The target is a bacterial protein of the pyridoxamine 5'-phosphate oxidase family. Its binding site spans a group of strands, the loops around them and a small piece of helix.

Target sequence: MKKMLAKQLPVQATSSPNGVPDIGPKRSLRLYDDRTLIYNENTGGQTLKNIKAGSKMAVVVIDREALDGYRFVGTPELFLAGKPFDDALTFAEKNGMKPPKYAVLIHIDSIYTLRSGPNAGTQL

Starting design, a 65-residue minibinder: GEDDLTSQERFLLGAVVELARDMGRLNPPIQFEPDPDAEGDPDMVEWERMTRRLHRILRERAAAQ

Modelled complex:
């Protein structure tokens, strides 16, 4: 999982209270610890609105060469300060990114494999 | 259309459908959010282009129903 996240191309989703999904890539998505993902929220768009309205978050991370990956379902938490935000600032500096508006921790509730074939969507 | 997808794009399309299902709709009017942080990483620029294409395919699929 750590190796896959270091190499992966992530896409994440939230939904509005009316059930409209908002989906997009996030370059900064990465493992924070064994149970938590983190990303830098710099868009300030519909994803942020959905998080503030209480949406869960789903994330896929894909290895394009292997055509496999993981799908996470989790609970986002916004930070404007503290260790998660400091880590987000450090990540932005190291990668030549703008400072984030928020750090977002995604507390993992479920993990599923992404595979073509009969085992697609297997919960881990 | 969907018949033109590479193996990578077809796999990603399935993954995006799973994300939409997780959010409560199997075939919803899905919105796309660009990643302003993709600039400066060629892999992420290409990834955003692919994801945007798949979003258009999903909108076309929904409209054809």
């Amino acid at each position: 999982m750590k190796k896959m996240l270091a190499k992966q191309l992530p896409v994440q989703a939230t939904s509005s209270p009316n059930g409209v999904p908002d989906i997009g890539p996030k370059r900064s998505l990465r493992l924070y610890d064994d149970r938590t993902l983190i990303y830098n929220e710099n868009t300030g768009g519909q994803t942020l609105k959905n998080i503030k309205a209480g949406s869960k978050m789903a994330v896929v991370v894909i290895d394009r060469e292997a055509l496999d990956g993981y799908r996470f379902v989790g609970t986002p938490e916004l930070f404007l300060a503290g260790k998660p935000f400091d880590d987000a600032l450090t990540f932005a500096e190291k990668n030549g990114m703008k400072p984030p508006k928020y750090a977002v921790l995604i507390h993992i509730d479920s993990i599923y494999t992404l595979r073509s074939g009969p085992n697609a969507g297997t919960q881990l | 259309g969907e018949d033109d997808l590479t193996s990578q794009e077809r796999f990603l399309l399935g993954a995006v459908v799973e994300l939409a299902r997780d959010m409560g709709r199997l075939n919803p009017p899905i919105q796309f959010e660009p990643d302003p942080d993709a600039e400066g990483d060629p892999d992420m620029v290409e990834w955003e282009r692919m994801t945007r294409r798949l979003h258009r395919i999903l909108r076309e699929r929904a409209a054809a129903q």

The binder meets this site with two helices, a short strand and the loops between them. All structures and binding effects described here are computed, and none is measured. Each mutant is made from, and compared with, the best design so far, called the template.

## Mutant 1

Glu18 to Leu replaces a first-helix residue that forms a salt bridge with target Arg71. With this edit, the binder is expected to bind about as tightly, and the template stays. Leucine still lies against target Arg71, suggesting that the charge pairing is dispensable.

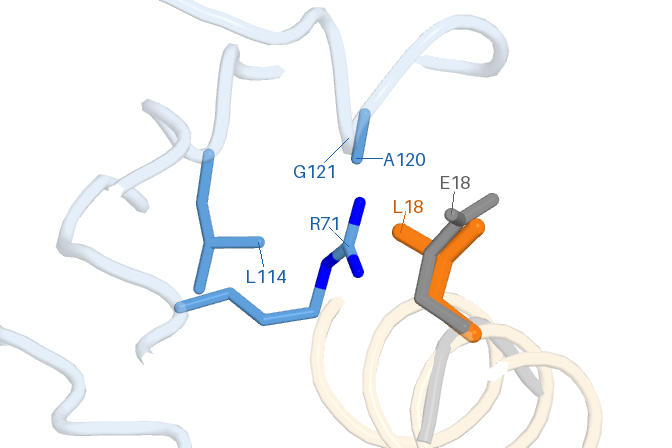
Glu18 to Leu near target Arg71 and Leu114, with the old side chain gray, the new one orange and target residues blue. In every panel, a dashed line is a polar contact in that particular model; only those that persist from model to model count as bonds in the text.

## Mutant 2

Glu18 to Arg and Asp43 to Glu alter the salt-bridge partners of target Arg71 and Arg64, respectively. Predicted affinity is essentially flat, and neither edit is kept. Binder Arg18 rests against target Arg71 despite their like charges, while binder Glu43 trades its bridge for contact with target Leu9. Neither bridge appears essential.

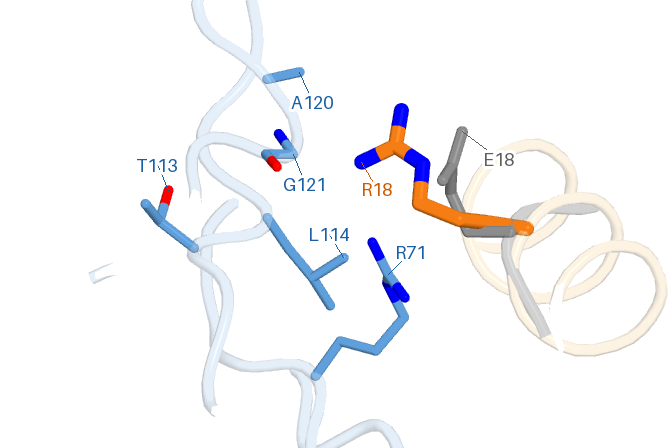
Glu18 to Arg near target Arg71 and Leu114.

## Mutant 3

The edits are Pro36 to Asp, Trp47 to Glu and Glu60 to Arg. The loop proline touches target Asn42 and Thr43. In the second helix, the tryptophan contacts target Leu9, Pro10, Val11, Ile62 and Arg64, while Glu60 has no steady partner. Set against the template, this variant is a weaker predicted binder and is dropped. Its placement is uncertain, but putting a charge on a largely nonpolar patch is a plausible cost.

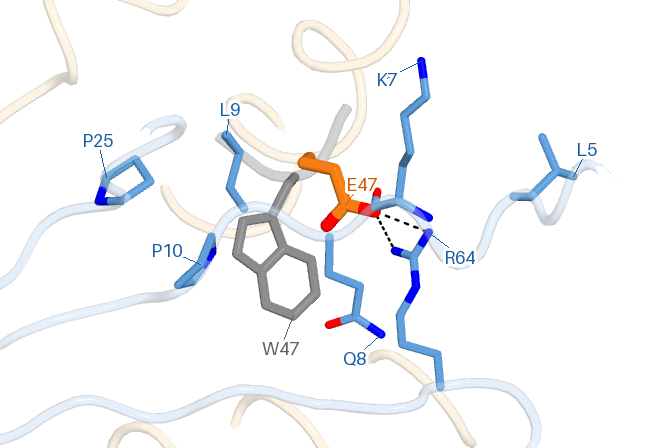
Trp47 to Glu near target Leu9, Pro10 and Arg64.

## Mutant 4

Pro36 to Ala alone changes the loop residue lying against target Asn42 and Thr43. The binder is expected to bind more tightly and becomes the template. Alanine keeps the contact with target Thr43 and adds a backbone hydrogen bond to it, possibly because alanine has the amide hydrogen that proline lacks. Several loop contacts with target Arg27 are lost.

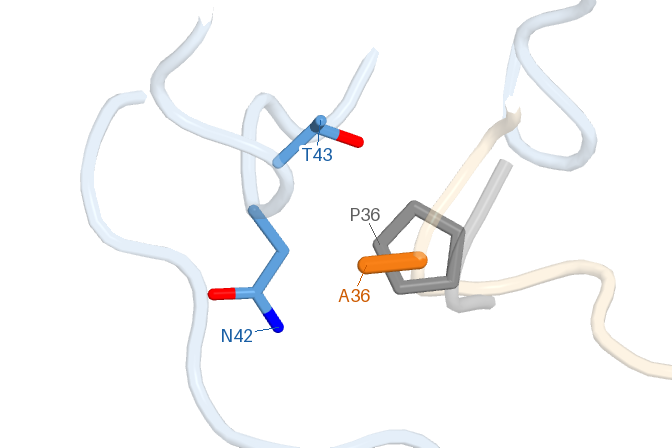
Pro36 to Ala beside target Asn42 and Thr43.

## Mutant 5

Gln31 to Arg changes a strand residue that touches target Val20 and pairs with the backbone of target Pro21 and Ile23. Asp35 to Tyr changes a loop residue that meets target Pro25 and Lys26 and hydrogen-bonds to the backbone of target Arg27. Predicted affinity falls sharply, and the template stays. No reliable bound structure emerges. Both edits make the binder more positive, which may suit the region around target Lys26 and Arg27 poorly.

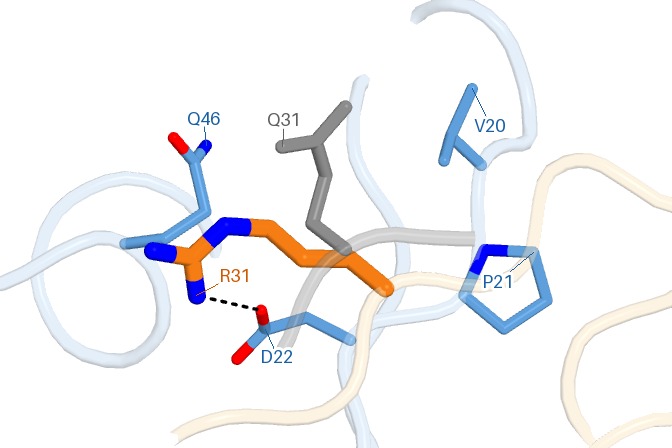
Gln31 to Arg near target Val20, Pro21 and Asp22.

## Mutant 6

Met23 to Val and Trp47 to Leu shrink one side chain in each helix. The methionine grazes target Ser15 and Ser16, and the tryptophan now contacts target Gln8, Val11 and the Leu9 backbone. This variant is a stronger predicted binder than the template and replaces it.

Valine settles among target Ala13, Thr14, Ser15, Pro21, Met57 and Ala58, with a backbone hydrogen bond to the serine. Leucine covers target Leu9, Val11 and Pro25, and binder Arg25 gains a backbone bond with target Gly19. Compact nonpolar side chains may let the binder seat more closely, although the two contributions cannot be separated.

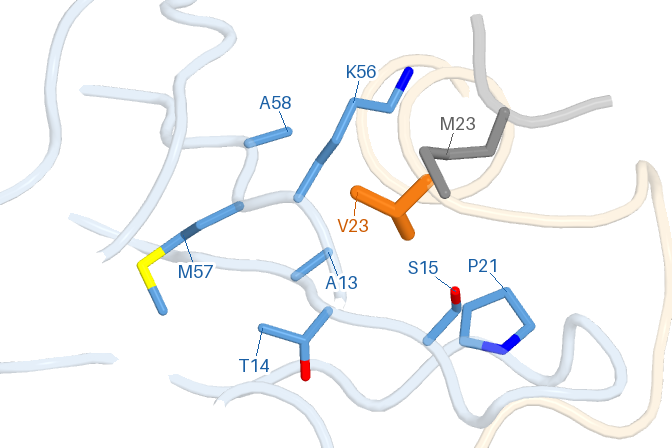
Met23 to Val among target Ala13, Ser15 and Ala58, with the old binder laid onto the new pose.

## Mutant 7

Glu18 to Gln neutralizes the partner of target Arg71, and Ile30 to Ala shortens a loop residue on target Pro21 and Ile23. With both, the binder is expected to bind about as tightly, so the template stays. Glutamine touches target Arg71 and Pro118, and alanine retains both of isoleucine's partners, which may explain the tolerance.

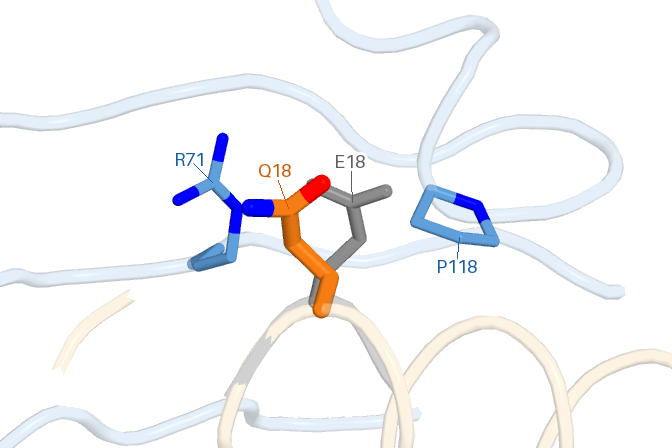
Glu18 to Gln beside target Arg71 and Pro118.

## Mutant 8

Ala38 to Leu enlarges a loop residue that only brushes target Arg27. Predicted affinity goes down, and the edit is dropped. Leucine makes just glancing contact with target Pro25 and Arg27. Contacts elsewhere are both gained and lost, giving no clear explanation.

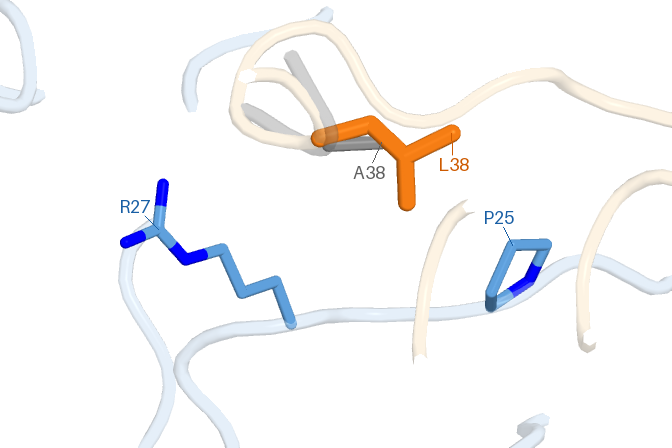
Ala38 to Leu near target Pro25 and Arg27.

## Mutant 9

Val23 to Ala trims the residue seated around target Ala13, Ser15 and Ala58. Asp37 to Thr changes a loop residue that hydrogen-bonds with target Arg27 and Asn42 and touches target Met97. Set against the template, the variant is predicted to be far weaker and is discarded. It cannot be placed reliably, so lost nonpolar packing and disrupted loop bonds both remain possible causes.

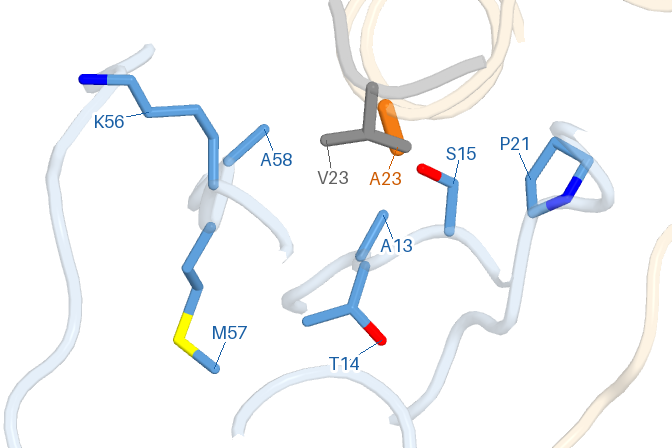
Val23 to Ala among target Ala13, Ser15 and Ala58.

## Mutant 10

The edits are Pro28 to Leu, Glu33 to Leu and Asp37 to Gln. The proline grazes target Pro21, and the aspartate bonds with target Arg27 and Asn42. The strand glutamate hydrogen-bonds with target Ile23, Gln46 and Thr47 and forms a salt bridge with target Lys26. The binder is expected to bind much less tightly, and the template stays. The new contacts are uncertain, but leucine cannot reproduce glutamate's side-chain hydrogen bonds, which may account for part of the loss.

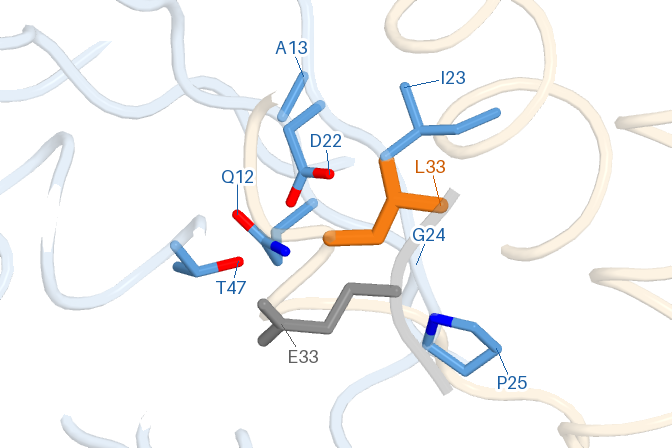
Glu33 to Leu near target Asp22, Ile23 and Thr47, with the variant laid onto the earlier design's pose.

## Mutant 11

This mutant combines Arg25 to Met, Phe32 to Asn and Ala36 to Val. The arginine bonds to the backbone of target Asn18 and Gly19, the phenylalanine covers target Ile23 and Pro25, and the alanine bonds to target Thr43. Predicted affinity drops steeply, and nothing is kept. Without a dependable model of the complex, the loss of aromatic packing on the strand is only one candidate cause.

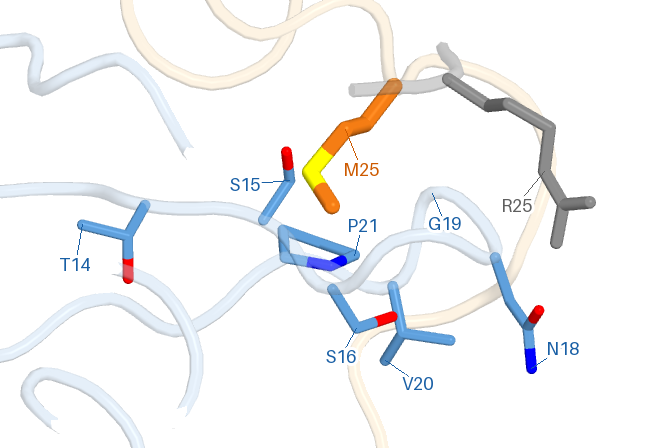
Arg25 to Met near target Asn18 and Gly19.

## Mutant 12

Gln8 to Glu changes a first-helix contact with target Arg64, and Met44 to Phe a second-helix contact with target Pro10, Pro25 and Arg27. The variant is a weaker predicted binder than the template and is set aside. Glutamate gains a salt bridge with target Arg64, while phenylalanine exchanges target Pro25 for Lys26. The rigid ring may fit less well than flexible methionine, but the contacts do not settle the cause.

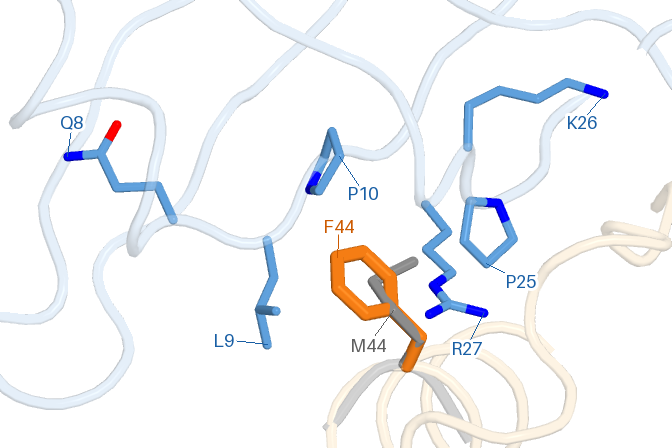
Met44 to Phe near target Pro10, Lys26 and Arg27.

## Mutant 13

The edits are Leu19 to Asp, Ala36 to Phe and Asp43 to Glu. The first-helix leucine sits across target Val11 to Ala13 and Ala58 to Val60, while the other two residues engage target Thr43 and Arg64, respectively. With these edits, the binder is expected to bind far less tightly, and the template stays. Its bound position is unresolved. Burying a carboxylate on nonpolar strands is probably costly, though the bulky phenylalanine could also contribute.

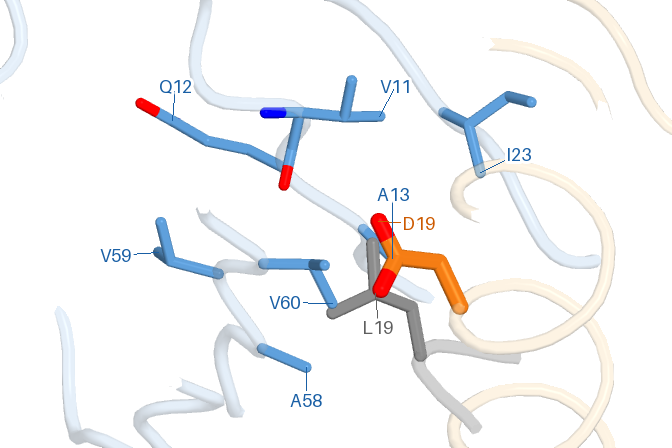
Leu19 to Asp among target Val11, Ala13, Ala58 and Val60.

## Mutant 14

Pro29 to Glu changes a loop residue in marginal contact with target Val20. Predicted affinity goes up, and this mutant becomes the template. Glutamate also only grazes that valine, so direct contact does not explain the gain. A freer loop might help the second helix adjust, as binder Leu47 and Glu48 now reach target Pro10 and Pro25, respectively.

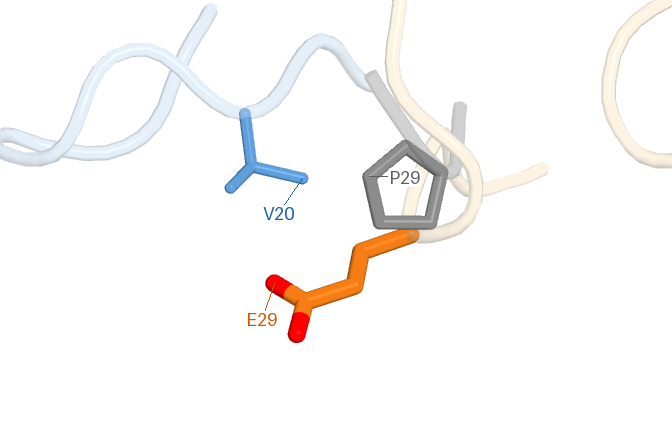
Pro29 to Glu beside target Val20.

## Mutant 15

Ser7 to Glu and Val16 to Leu lengthen two first-helix side chains. The serine scarcely reaches target Leu67, and the valine rests on target Ile23. Set against the template, the variant is a stronger predicted binder, and both edits carry forward. Glutamate now lies against target Leu67, and leucine spans target Val11 and Ile23. The extra reach of either may be responsible.

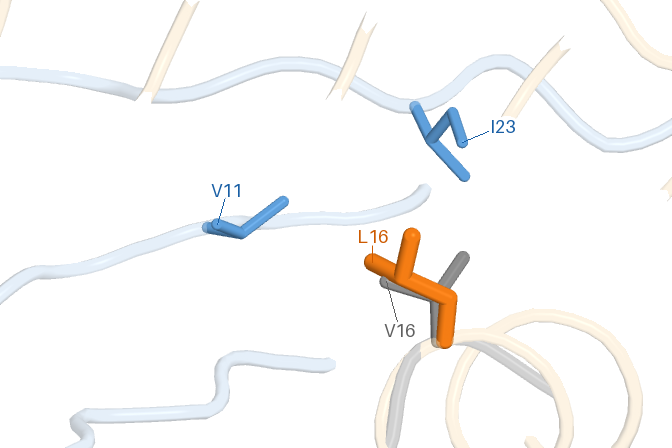
Val16 to Leu beside target Val11 and Ile23.

## Mutant 16

The edits are Glu7 to Gln, Arg25 to His and Ala38 to Glu. The old residues respectively touch target Leu67, share a backbone bond with target Gly19 and brush target Arg27. The binder is expected to bind much less tightly, and the template stays. Glutamine retains its contact and the new glutamate lies against target Arg27, but histidine loses the backbone bond. Binder Pro34 also loses a bond to target Thr43, hinting at wider loop shifts that cannot be assigned to one edit.

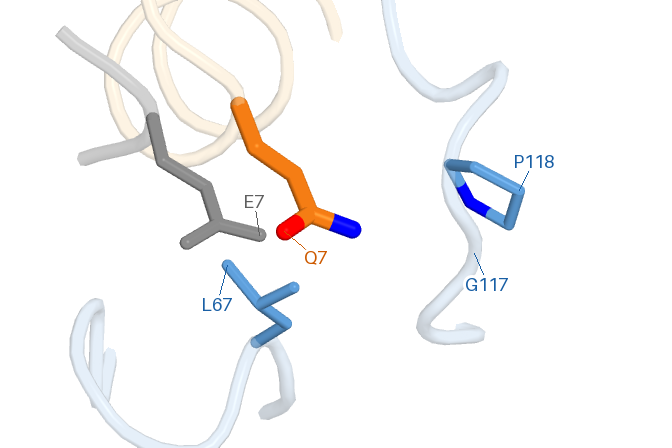
Glu7 to Gln near target Leu67, Gly117 and Pro118.

## Mutant 17

Gly40 to Trp changes a loop residue that skims target Arg27, while Thr51 to Val and His55 to Phe change second-helix contacts with target Pro25 and Ile23, respectively. Predicted affinity declines, and the edits are dropped. Tryptophan reaches target Arg27 and Asn95 and phenylalanine keeps its partner, but valine has no steady contact. Binder Asp37 loses its backbone bond to target Arg27, possibly because replacing glycine strains the loop.

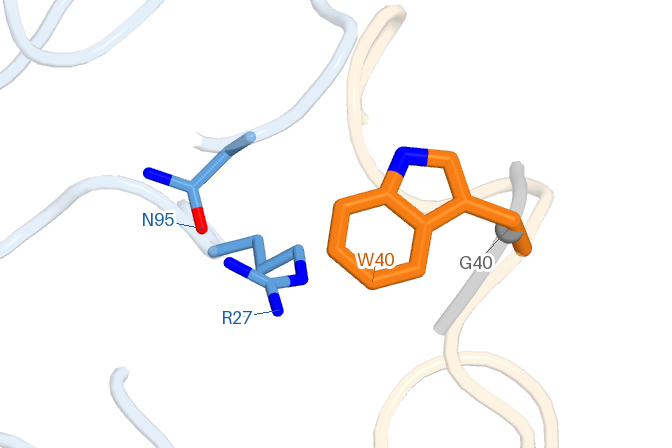
Gly40 to Trp beside target Arg27 and Asn95.

## Mutant 18

This mutant combines Leu19 to Asn, Gly24 to Gln and Glu33 to Trp. The leucine covers the strands around target Val11 and Val60, the glycine grazes target Ser15 and Gly19, and the glutamate's partners include target Lys26, Gln46 and Thr47. The variant is predicted to be far weaker than the template and is discarded. No trustworthy placement results. Losing both nonpolar packing and a hydrogen-bond network is a likely explanation.

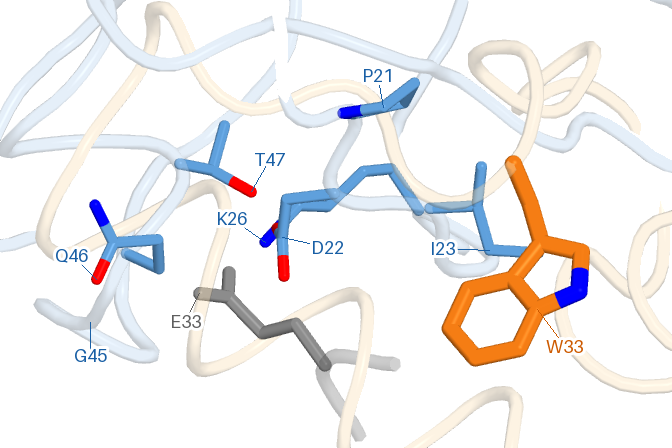
Glu33 to Trp near target Lys26, Gln46 and Thr47, with the variant laid onto the earlier design's pose.

## Mutant 19

The edits are Asn27 to Ile, Ala36 to Pro and His55 to Val. The loop asparagine lightly touches target Val20 and Pro21, the alanine bonds to target Thr43, and the histidine rests on target Ile23. With these edits, the binder is expected to bind more tightly and becomes the template.

Isoleucine lies against target Val20, valine keeps target Ile23, and proline touches target Thr43 without the backbone bond. The salt bridge with target Lys26 passes from binder Glu33 to Asp35. Since alanine was favored over proline when tested alone, the other edits may offset a cost here, or the preference may depend on the surrounding sequence.

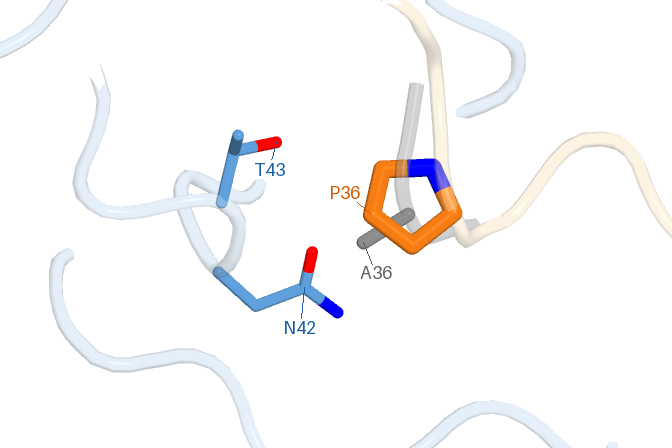
Ala36 to Pro beside target Asn42 and Thr43.

## The best design

The best design overall is mutant 19: GEDDLTEQERFLLGALVELARDVGRLIPEIQFEPDPDAEGDPDMVELERMTRRLVRILRERAAAQ

It is predicted to bind far more tightly than the start, with a confidently modelled interface. It carries Ser7 to Glu, Val16 to Leu, Met23 to Val, Asn27 to Ile, Pro29 to Glu, Trp47 to Leu and His55 to Val, with position 36 back at proline.

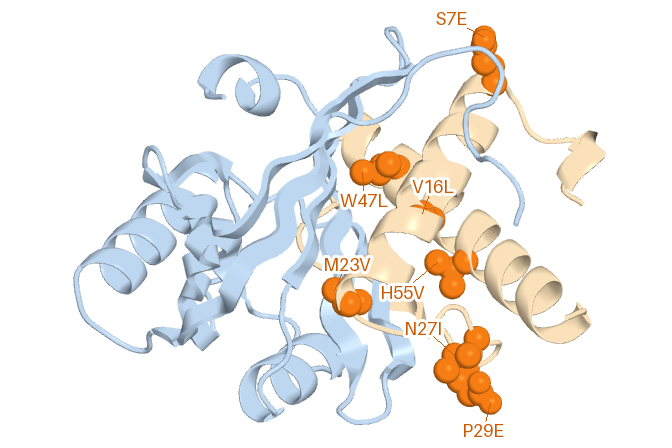
The final complex, with the target pale blue, the binder pale orange and side chains that differ from the start as orange spheres.

## What the target wants

The predictions favor medium-sized aliphatic side chains against the target's strands: binder Leu19 and Val23 around target Ala13 and Ala58, and binder Leu47 on target Leu9, Val11 and Pro25. Binder Phe11, Ile27, Phe32 and Met44 extend this nonpolar surface.

They also favor keeping the backbone pairing of binder Arg25, Gln31 and Glu33 with target Gly19, Pro21 and Ile23. Acidic side chains suit binder positions 33, 35 and 37, where they bond with target Thr47, Lys26 and Asn42, respectively. Binder position 18, by contrast, accepts acidic, basic, polar or nonpolar residues.

The predictions disfavor designs with polar replacements at binder positions 19, 32 or 47, nonpolar replacements at 33, alanine at 23, or added bulk at loop positions 38 and 40. Apart from leucine at 38, these cautions rest on combined edits, so the share of each position remains an inference.